# A helical minibinder against a streptococcal HIT protein

## The sequences and the site

The target was a histidine triad (HIT) nucleotide-binding protein from Streptococcus: MIDCIFCKIIAGDIPAAKVYEDEAVLAFLDISQVTPGHTLVVPKQHFRNLLEMDGSSSSQLFERVPQIARKVMKATGAAGMNIINNNEEIAGQTVFHTHVHLAPRYDENDDLKLTFVAHEPDFSELSRLAAEISQAID

The starting design was a 73-residue minibinder: SREKRLRREDVDLKHTIKNAKLLLRYSIQLIEEVIESPEGTDAELAKSVQGFKNVAKLYVDSKARLREVRALQ

Backbone model:
């Protein structure tokens, strides 16, 4: 909170190119513009990431995301959008205040690269893992 | 634990410093835009300069804190 860049943007202490604001969230352009129109949607309350948020706070954030995403799509003329939330450094989080990326997509040559490597199915391990996750206590 | 909190703080500060450098460049651009704008006001200029000062302070303080954190590790 005190040293958080996004908290300072929300407070108006650090500049940002704001595109939407209400009592619960702020949306502003990501400076790097991975694709044109790349937008961040943040809760005004500070949480390190989604994994630390309660249900009510996460609901307030995500109920606003579709309308902001549609505004971005309309303004940019994008053909699609990736909506991405990174939690912890290993998953790509670099600012430790929850934020949802709205990354417009235009064609297969744009600068957002997502790569998934499929593995050969192991159905007994799949069943074991599903049970383990279902039974994990939060 | 104290050690886990220090490692987390180290990571957070490293990224804050990198992001603050980028924000410094953006804040300079905003000041230039106010100066060049026919509609630019003195109040807008003062606000843009204060934004730059706030980012600069964050950058300097974060670097100093990172040195302290690393000395404790």
């Amino acid at each position: 909170m005190i040293d958080c860049i996004f908290c300072k943007i929300i407070a108006g202490d650090i500049p940002a190119a704001k595109v939407y604001e209400d009592e619960a969230v702020l949306a502003f352009l990501d400076i790097s513009q991975v694709t044109p129109g790349h937008t961040l949607v943040v809760p005004k309350q500070h949480f390190r990431n989604l994994l630390e948020m309660d249900g009510s706070s996460s609901s307030q954030l995500f109920e606003r995301v579709p309308q902001i995403a549609r505004k971005v799509m309309k303004a940019t003329g994008a053909a699609g959008m990736n909506i991405i939330n990174n939690n912890e450094e290993i998953a790509g989080q670099t600012v430790f205040h929850t934020h949802v990326h709205l990354a417009p997509r235009y064609d297969e040559n744009d600068d957002l690269k997502l790569t998934f490597v499929a593995h050969e199915p192991d159905f007994s391990e799949l069943s074991r893992l599903a049970a383990e996750i279902s039974q994990a206590i939060d | 634990s104290r050690e886990k909190r220090l490692r987390r703080e180290d990571v957070d500060l490293k990224h804050t410093i990198k992001n603050a450098k980028l924000l410094l460049r953006y804040s300079i651009q905003l000041i230039e835009e106010v100066i060049e704008s026919p509609e630019g006001t003195d109040a807008e200029l003062a606000k843009s300069v204060q934004g730059f000062k706030n980012v600069a302070k964050l950058y300097v303080d974060s670097k100093a804190r990172l040195r302290e954190v690393r000395a404790l590790q």

The site consisted mostly of target loops. One side offered the nonpolar Ile5, Ile14, Pro15 and Ile31, while the other combined Thr94, Val95 and Phe96 with the charged Arg48 and Glu89. The binder's first helix ran across both sides, and its second lay against the target's N-terminal region.

All structures and binding effects described here were computed, not measured. Each variant was made from the best design so far, called the working design, and compared with it.

## The second helix

Within the binder, the L58A change decreased predicted affinity for the target. Leu58, in the second helix, had packed against the target's Asp3, Ile5 and Lys8, whereas the alanine variant could not be placed with confidence. A methyl group was probably too short to cover this surface, and leucine was kept.

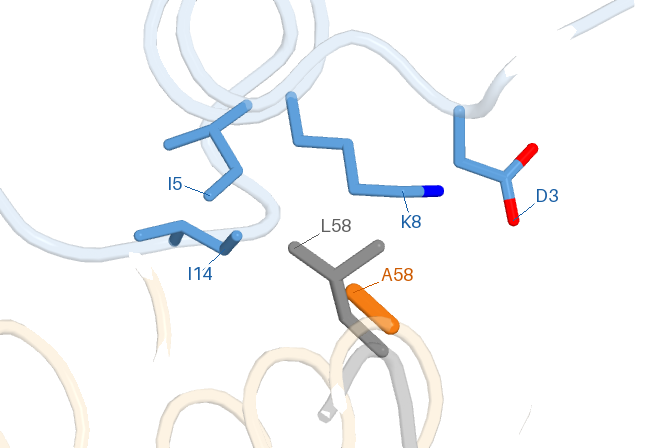
L58A near the target's Asp3, Ile5, Lys8 and Ile14, with the old side chain gray, the new one orange and target residues blue. Dashes in these pictures mark polar contacts in a single prediction; the text follows the consensus of the predictions, so the two can differ.

The modelled interaction between the target and the K47G variant was essentially unaffected. Neither lysine nor glycine made a steady target contact from this second-helix position, so the lost side chain apparently cost little. The edit was not adopted.

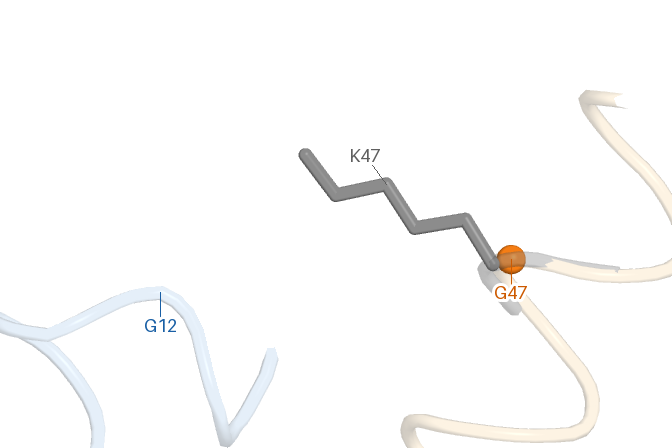
K47G beside the target's Gly12.

Following K47H, predicted binding was likewise unaltered. Histidine just grazed the target's Gly12, and the binder's Tyr26 gained packing against Ala16, but neither brought an evident advantage. Lys47 remained.

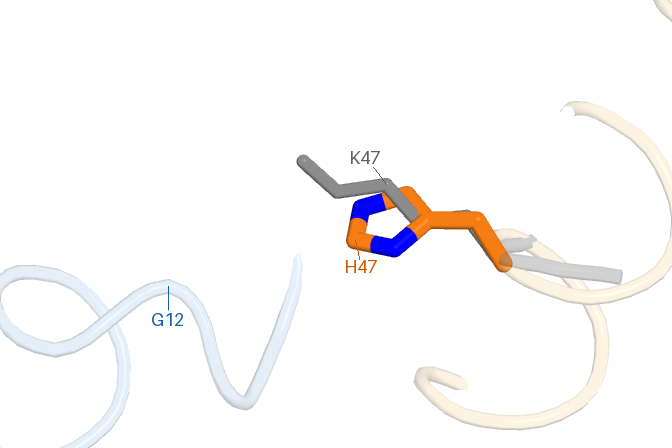
K47H beside the target's Gly12.

## The first helix and the target's loops

For the D12E variant, predicted affinity rose relative to the working design. Like aspartate, glutamate formed a salt bridge with the target's Arg48 and packed on Phe96. Elsewhere, the binder's Asn19 and Tyr26 gained packing on Ile5 and Ala16, respectively, while Arg8 lost its salt bridge to the target's Glu52, His15 left Glu89, and Asn19 lost its hydrogen bond to the Thr94 backbone. The longer side chain may have let the helix settle differently, although these mixed changes gave no clear explanation. D12E was carried forward.

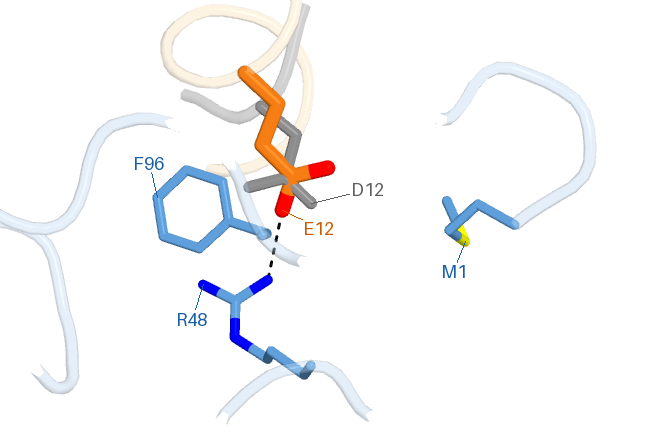
D12E with the target's Met1, Arg48 and Phe96.

N19Q likely left complex formation unaffected. Midway along the first helix, Asn19 had packed on the target's Ile5, whereas glutamine only brushed Ile5, Ile31 and Ser32. The binder's Thr16 and Leu58 also lost some packing. The longer amide found no firm partner in this pose and was set aside.

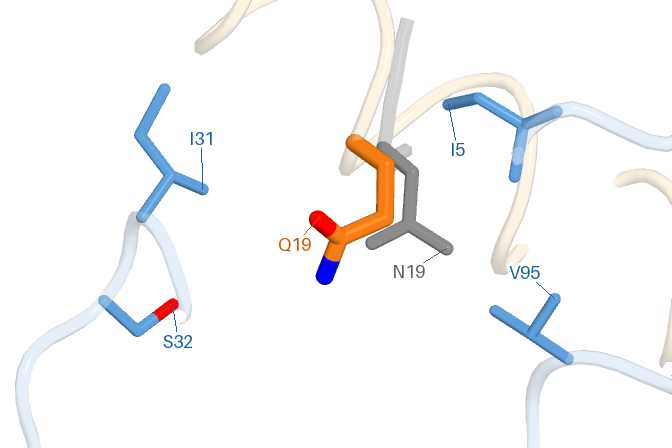
N19Q with the target's Ile5, Ile31, Ser32 and Val95.

The D10E change in the first helix did not appreciably alter computed affinity. Neither acid contacted the target steadily. The binder's nearby Glu9, Glu12 and Leu13 gained packing on the target's Ile2 without evident benefit, and Asp10 stayed.

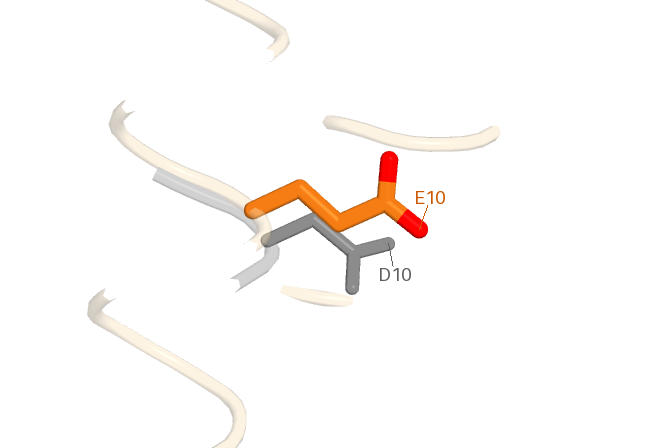
D10E, with no target residue near enough to be drawn.

The predicted interaction with the H15T variant was about the same as before. His15 had packed on the target's Thr94; threonine added a hydrogen bond to it and packing on Val95, as suits a small, branched alcohol. Possibly offsetting this, the binder's Glu12 lost its salt bridge to Arg48, and Thr16 and Asn19 left Ile5. Histidine was retained.

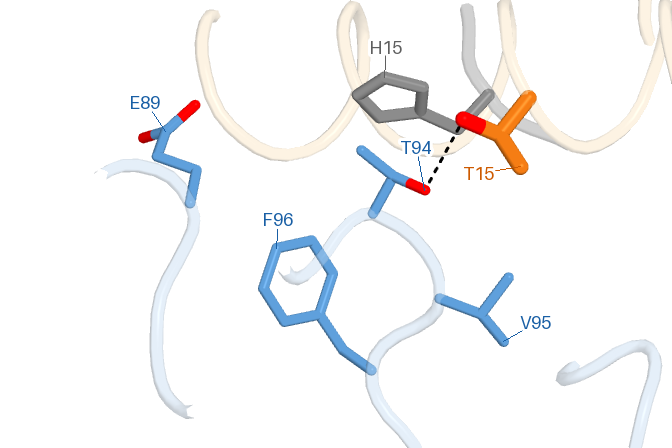
H15T with the target's Glu89, Thr94, Val95 and Phe96.

After N19Q and L72Q together, modelled binding was unaltered. Gln19 again exchanged packing on the target's Ile5 for glancing contacts, and position 72, at the end of the second helix, had no steady contact with either side chain. The first helix gained packing on the target's Ile2 but lost contacts with Arg48. Neither edit was kept.

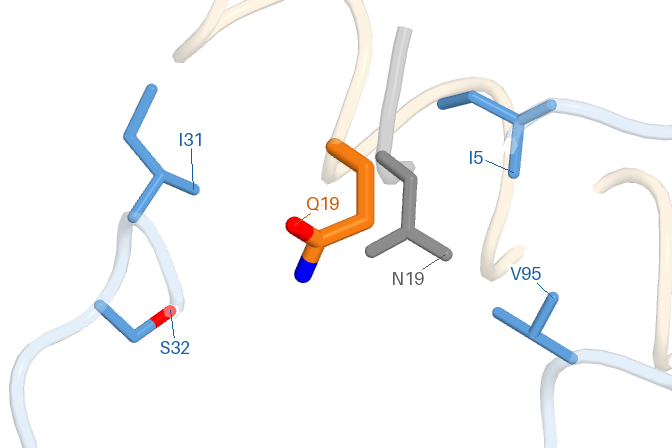
N19Q, as paired with L72Q, near the target's Ile5, Ile31, Ser32 and Val95.

## The middle of the first helix and the connecting loop

For the K21P variant, predicted affinity rose sharply. Neither lysine nor proline touched the target steadily, but the pose shifted. The binder's Arg7 gained a salt bridge to Glu89, Arg8 packed on Phe96 and Val11 on Thr94, while the Glu12 bridge to Arg48 and the packing of Thr16 and Asn19 on Ile5 disappeared. Proline lacks a backbone NH and often bends a helix, so it may have redirected the binder's N-terminal turns toward the target's Glu89–Phe96 segment. This variant became the working design.

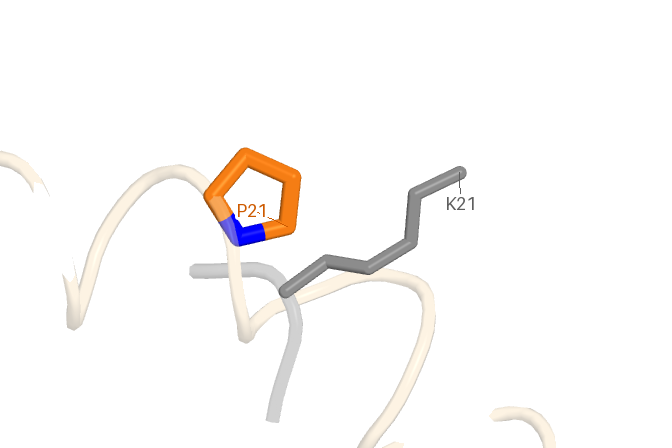
K21P, with no target residue near enough to be drawn.

L23K combined with G51K likely disfavored complex formation strongly. In the first helix, Leu23 had packed on the target's Ile31; in the second, Gly51 had lain lightly against Asp13 and Pro15. No reliable pose emerged with the lysines. Both introduced long, charged side chains near a largely nonpolar surface, a plausible mismatch, though their effects could not be separated. Both were discarded.

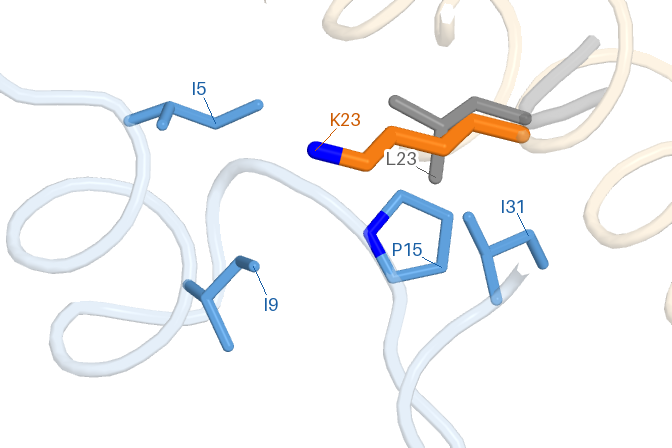
L23K near the target's Ile5, Ile9, Pro15 and Ile31, with the variant laid onto the earlier design's pose.

The E39D change, in the loop joining the binder's helices, lowered predicted affinity. Neither residue made a steady target contact, so the contacts did not explain the decline. Glu39 was kept.

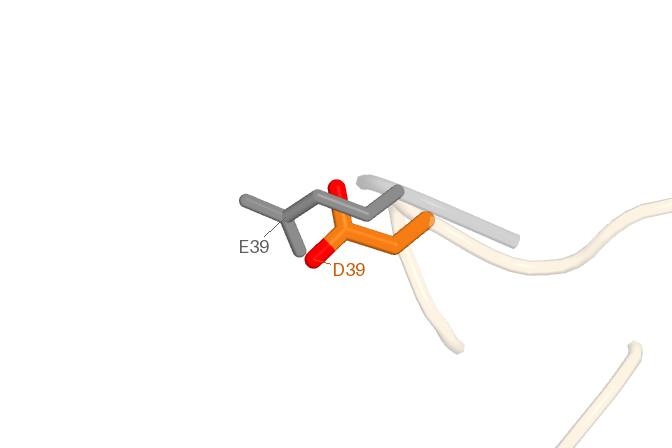
E39D, with no target residue near enough to be drawn.

The computed interaction with the H15N variant was little changed. Histidine had packed on the target's Thr94 and Val95, whereas asparagine reached only Thr94, and the binder's Leu13 left Ile2. As with threonine, a smaller polar residue seemed sufficient here, but it offered no reason to replace His15.

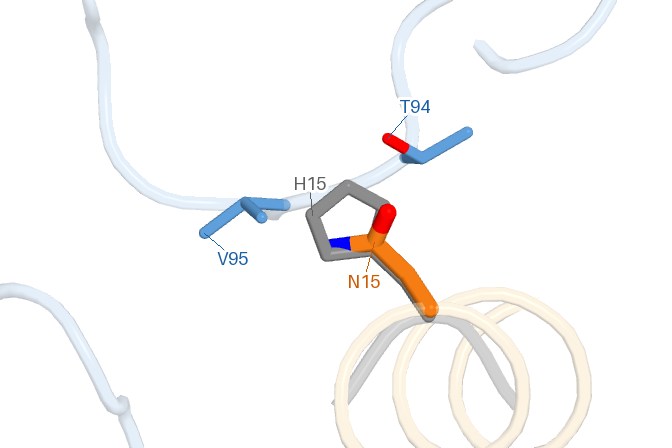
H15N with the target's Thr94 and Val95.

## The Phe96 region and the isoleucine surface

Following R8S and N19Q together, predicted binding was enhanced. The binder's Arg8 had packed on the target's Arg48 and Phe96, bringing positive charges together. Serine hydrogen-bonded to Arg48 instead and still touched Phe96, although the binder's Lys4 now approached Arg48. Gln19 replaced the asparagine's packing on Ile31 with a hydrogen bond to Ser32. Relief of repulsion was a plausible cause, but N19Q had been neutral only in the earlier pose, so neither edit could take sole credit. Both were carried forward.

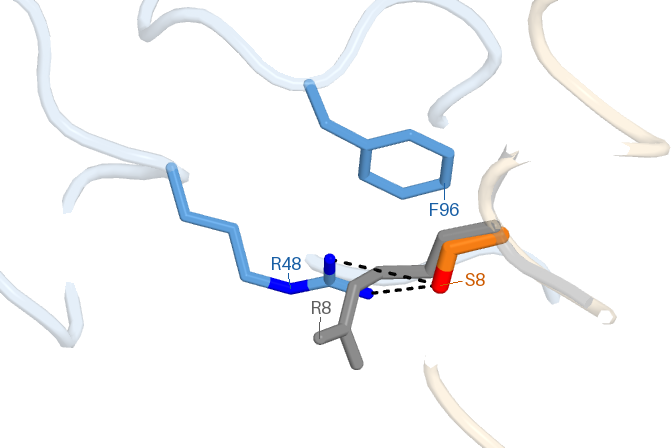
R8S with the target's Arg48 and Phe96.

For the variant carrying V11A and L23Q, modelled affinity fell. Val11 had packed on the target's Glu89, Thr94 and Phe96, while alanine scarcely reached Thr94. Gln23 traded leucine's packing on Ile31 for faint contacts with Ile14, Pro15 and Ile31, and the binder's Arg7 lost its bridge to Glu89. Either loss of nonpolar packing could have been responsible, and the pair was dropped.

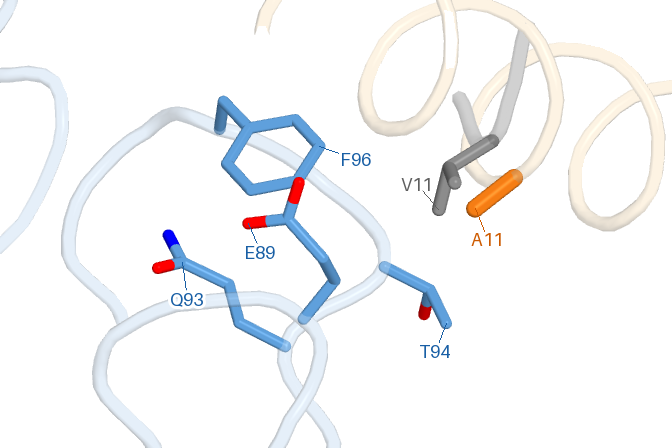
V11A with the target's Glu89, Gln93, Thr94 and Phe96.

D61L likely had little effect on complex formation. From the second helix, aspartate and leucine alike only skimmed the target's Ile2, while the binder's Leu13 lost its packing there. The position seemed too peripheral to profit from a hydrophobic group, and Asp61 stayed.

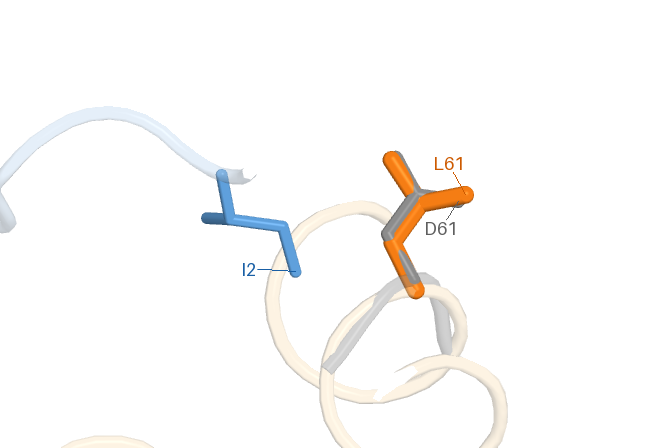
D61L beside the target's Ile2.

Together, the S8W and V55L changes greatly decreased predicted affinity. Tryptophan packed on the target's Arg48 and Phe96 but gave up serine's hydrogen bond. In the second helix, Leu55 contacted Ile14 and Pro15 as valine had, yet the binder's Tyr26 lost Pro15 and Leu13 lost Ile2. Added bulk at either position may have disturbed the fit. Neither edit was retained.

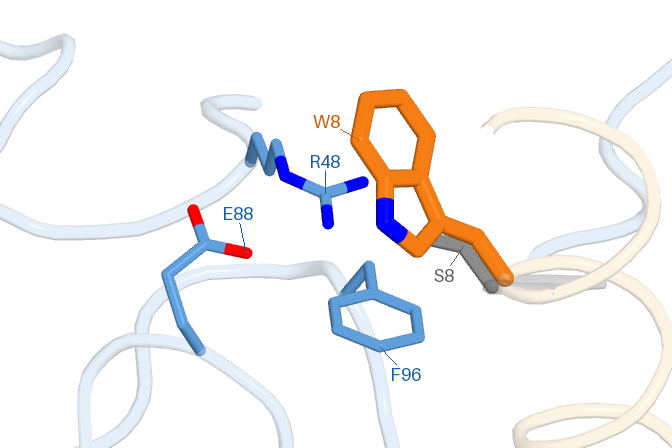
S8W with the target's Arg48, Glu88 and Phe96.

The predicted interaction with the variant bearing Q19F and L58F was largely unaffected. Phe19 replaced the hydrogen bond to the target's Ser32 with packing on Ile31. Phe58 kept leucine's contacts with Ile5 and Ile14 and extended to Ile2 and Lys8, while the binder's His15 lost a hydrogen bond to Thr94. Broader packing may have balanced the lost polar contacts, and the working design was left unchanged.

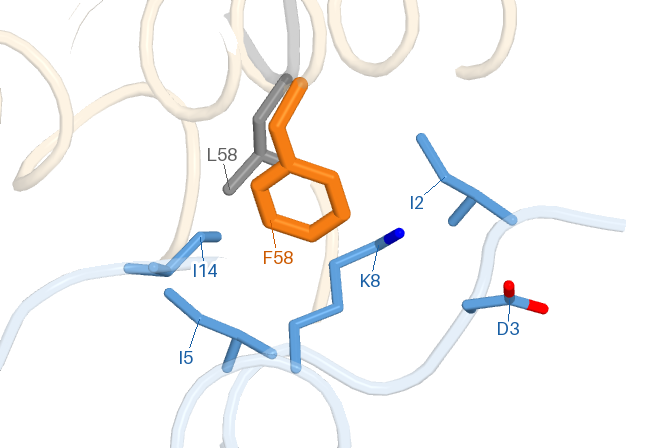
L58F with the target's Ile2, Asp3, Ile5, Lys8 and Ile14.

After D61E, computed binding was unaltered. The longer acid still made only marginal contact with the target's Ile2, consistent with a tolerant position at the rim, and it was not adopted.

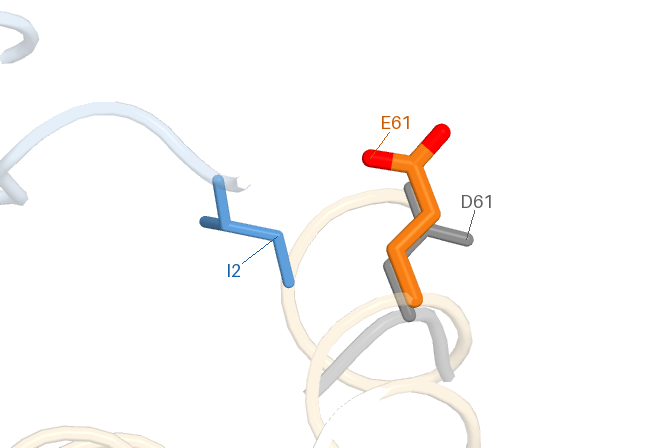
D61E beside the target's Ile2.

For the L23F variant, predicted affinity fell steeply. Phenylalanine kept leucine's contact with the target's Ile31 and added Ile5 and Ile9. Along the helix, the binder's Glu12 gained a salt bridge to Arg48, and Lys14 and His15 made polar contacts with Glu89, but Arg7 lost Glu89 and Ser8 left Phe96. The ring may have pushed the helix out of its preferred position, so that additional contacts accompanied a poorer fit. Leu23 was kept.

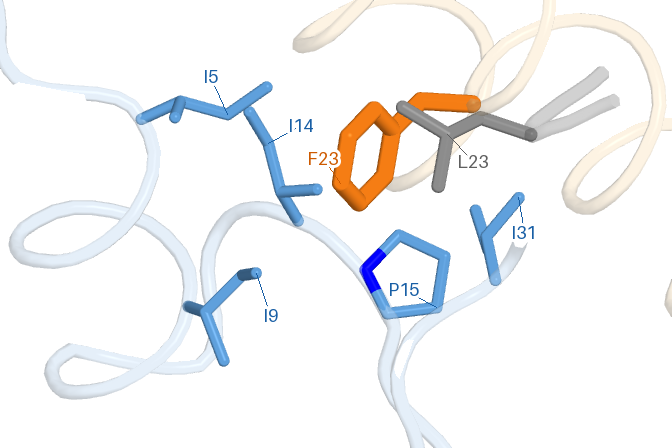
L23F with the target's Ile5, Ile9, Ile14, Pro15 and Ile31.

## The complete interface

The best design overall carried R8S, D12E, N19Q and K21P. It had a confidently modelled interface and was predicted to bind far better than the starting design.

Its sequence was: SREKRLRSEDVELKHTIKQAPLLLRYSIQLIEEVIESPEGTDAELAKSVQGFKNVAKLYVDSKARLREVRALQ

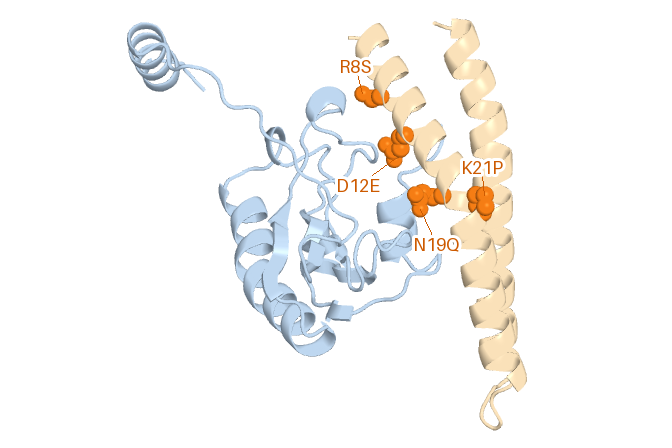
The final complex, with the target pale blue, the binder pale orange and side chains that differ from the start as orange spheres.

On the target's nonpolar side, the predictions favored leucine at binder position 23 against Ile31 and a sizeable hydrophobic residue at 58 against Ile5 and Ile14. The binder's Leu22, Tyr26, Leu30 and Val55 completed the cover over Ile14–Ala17 and Ile31, though none was tested alone. Gln19 supplied a hydrogen bond to Ser32 but appeared replaceable.

On the other side, the favored arrangement placed a small polar residue at binder position 8 beside the target's Arg48, Val11 against Thr94 and Phe96, and Glu12 against Val95 and Phe96. The binder's Lys4 and Arg7 paired with Glu88 and Glu89, and position 15 accepted several polar side chains. The largest predicted gain came from Pro21, which apparently positioned these residues without contacting the target itself.

The predictions argued against alanine at binder position 58, phenylalanine at 23 and, for unexplained reasons, aspartate at 39. Paired edits also cautioned against polar or charged residues at 23, a smaller side chain at 11, and added bulk at 8, 51 or 55. Overall, they favored side chains of matching size on a suitably placed first helix over simply adding contacts.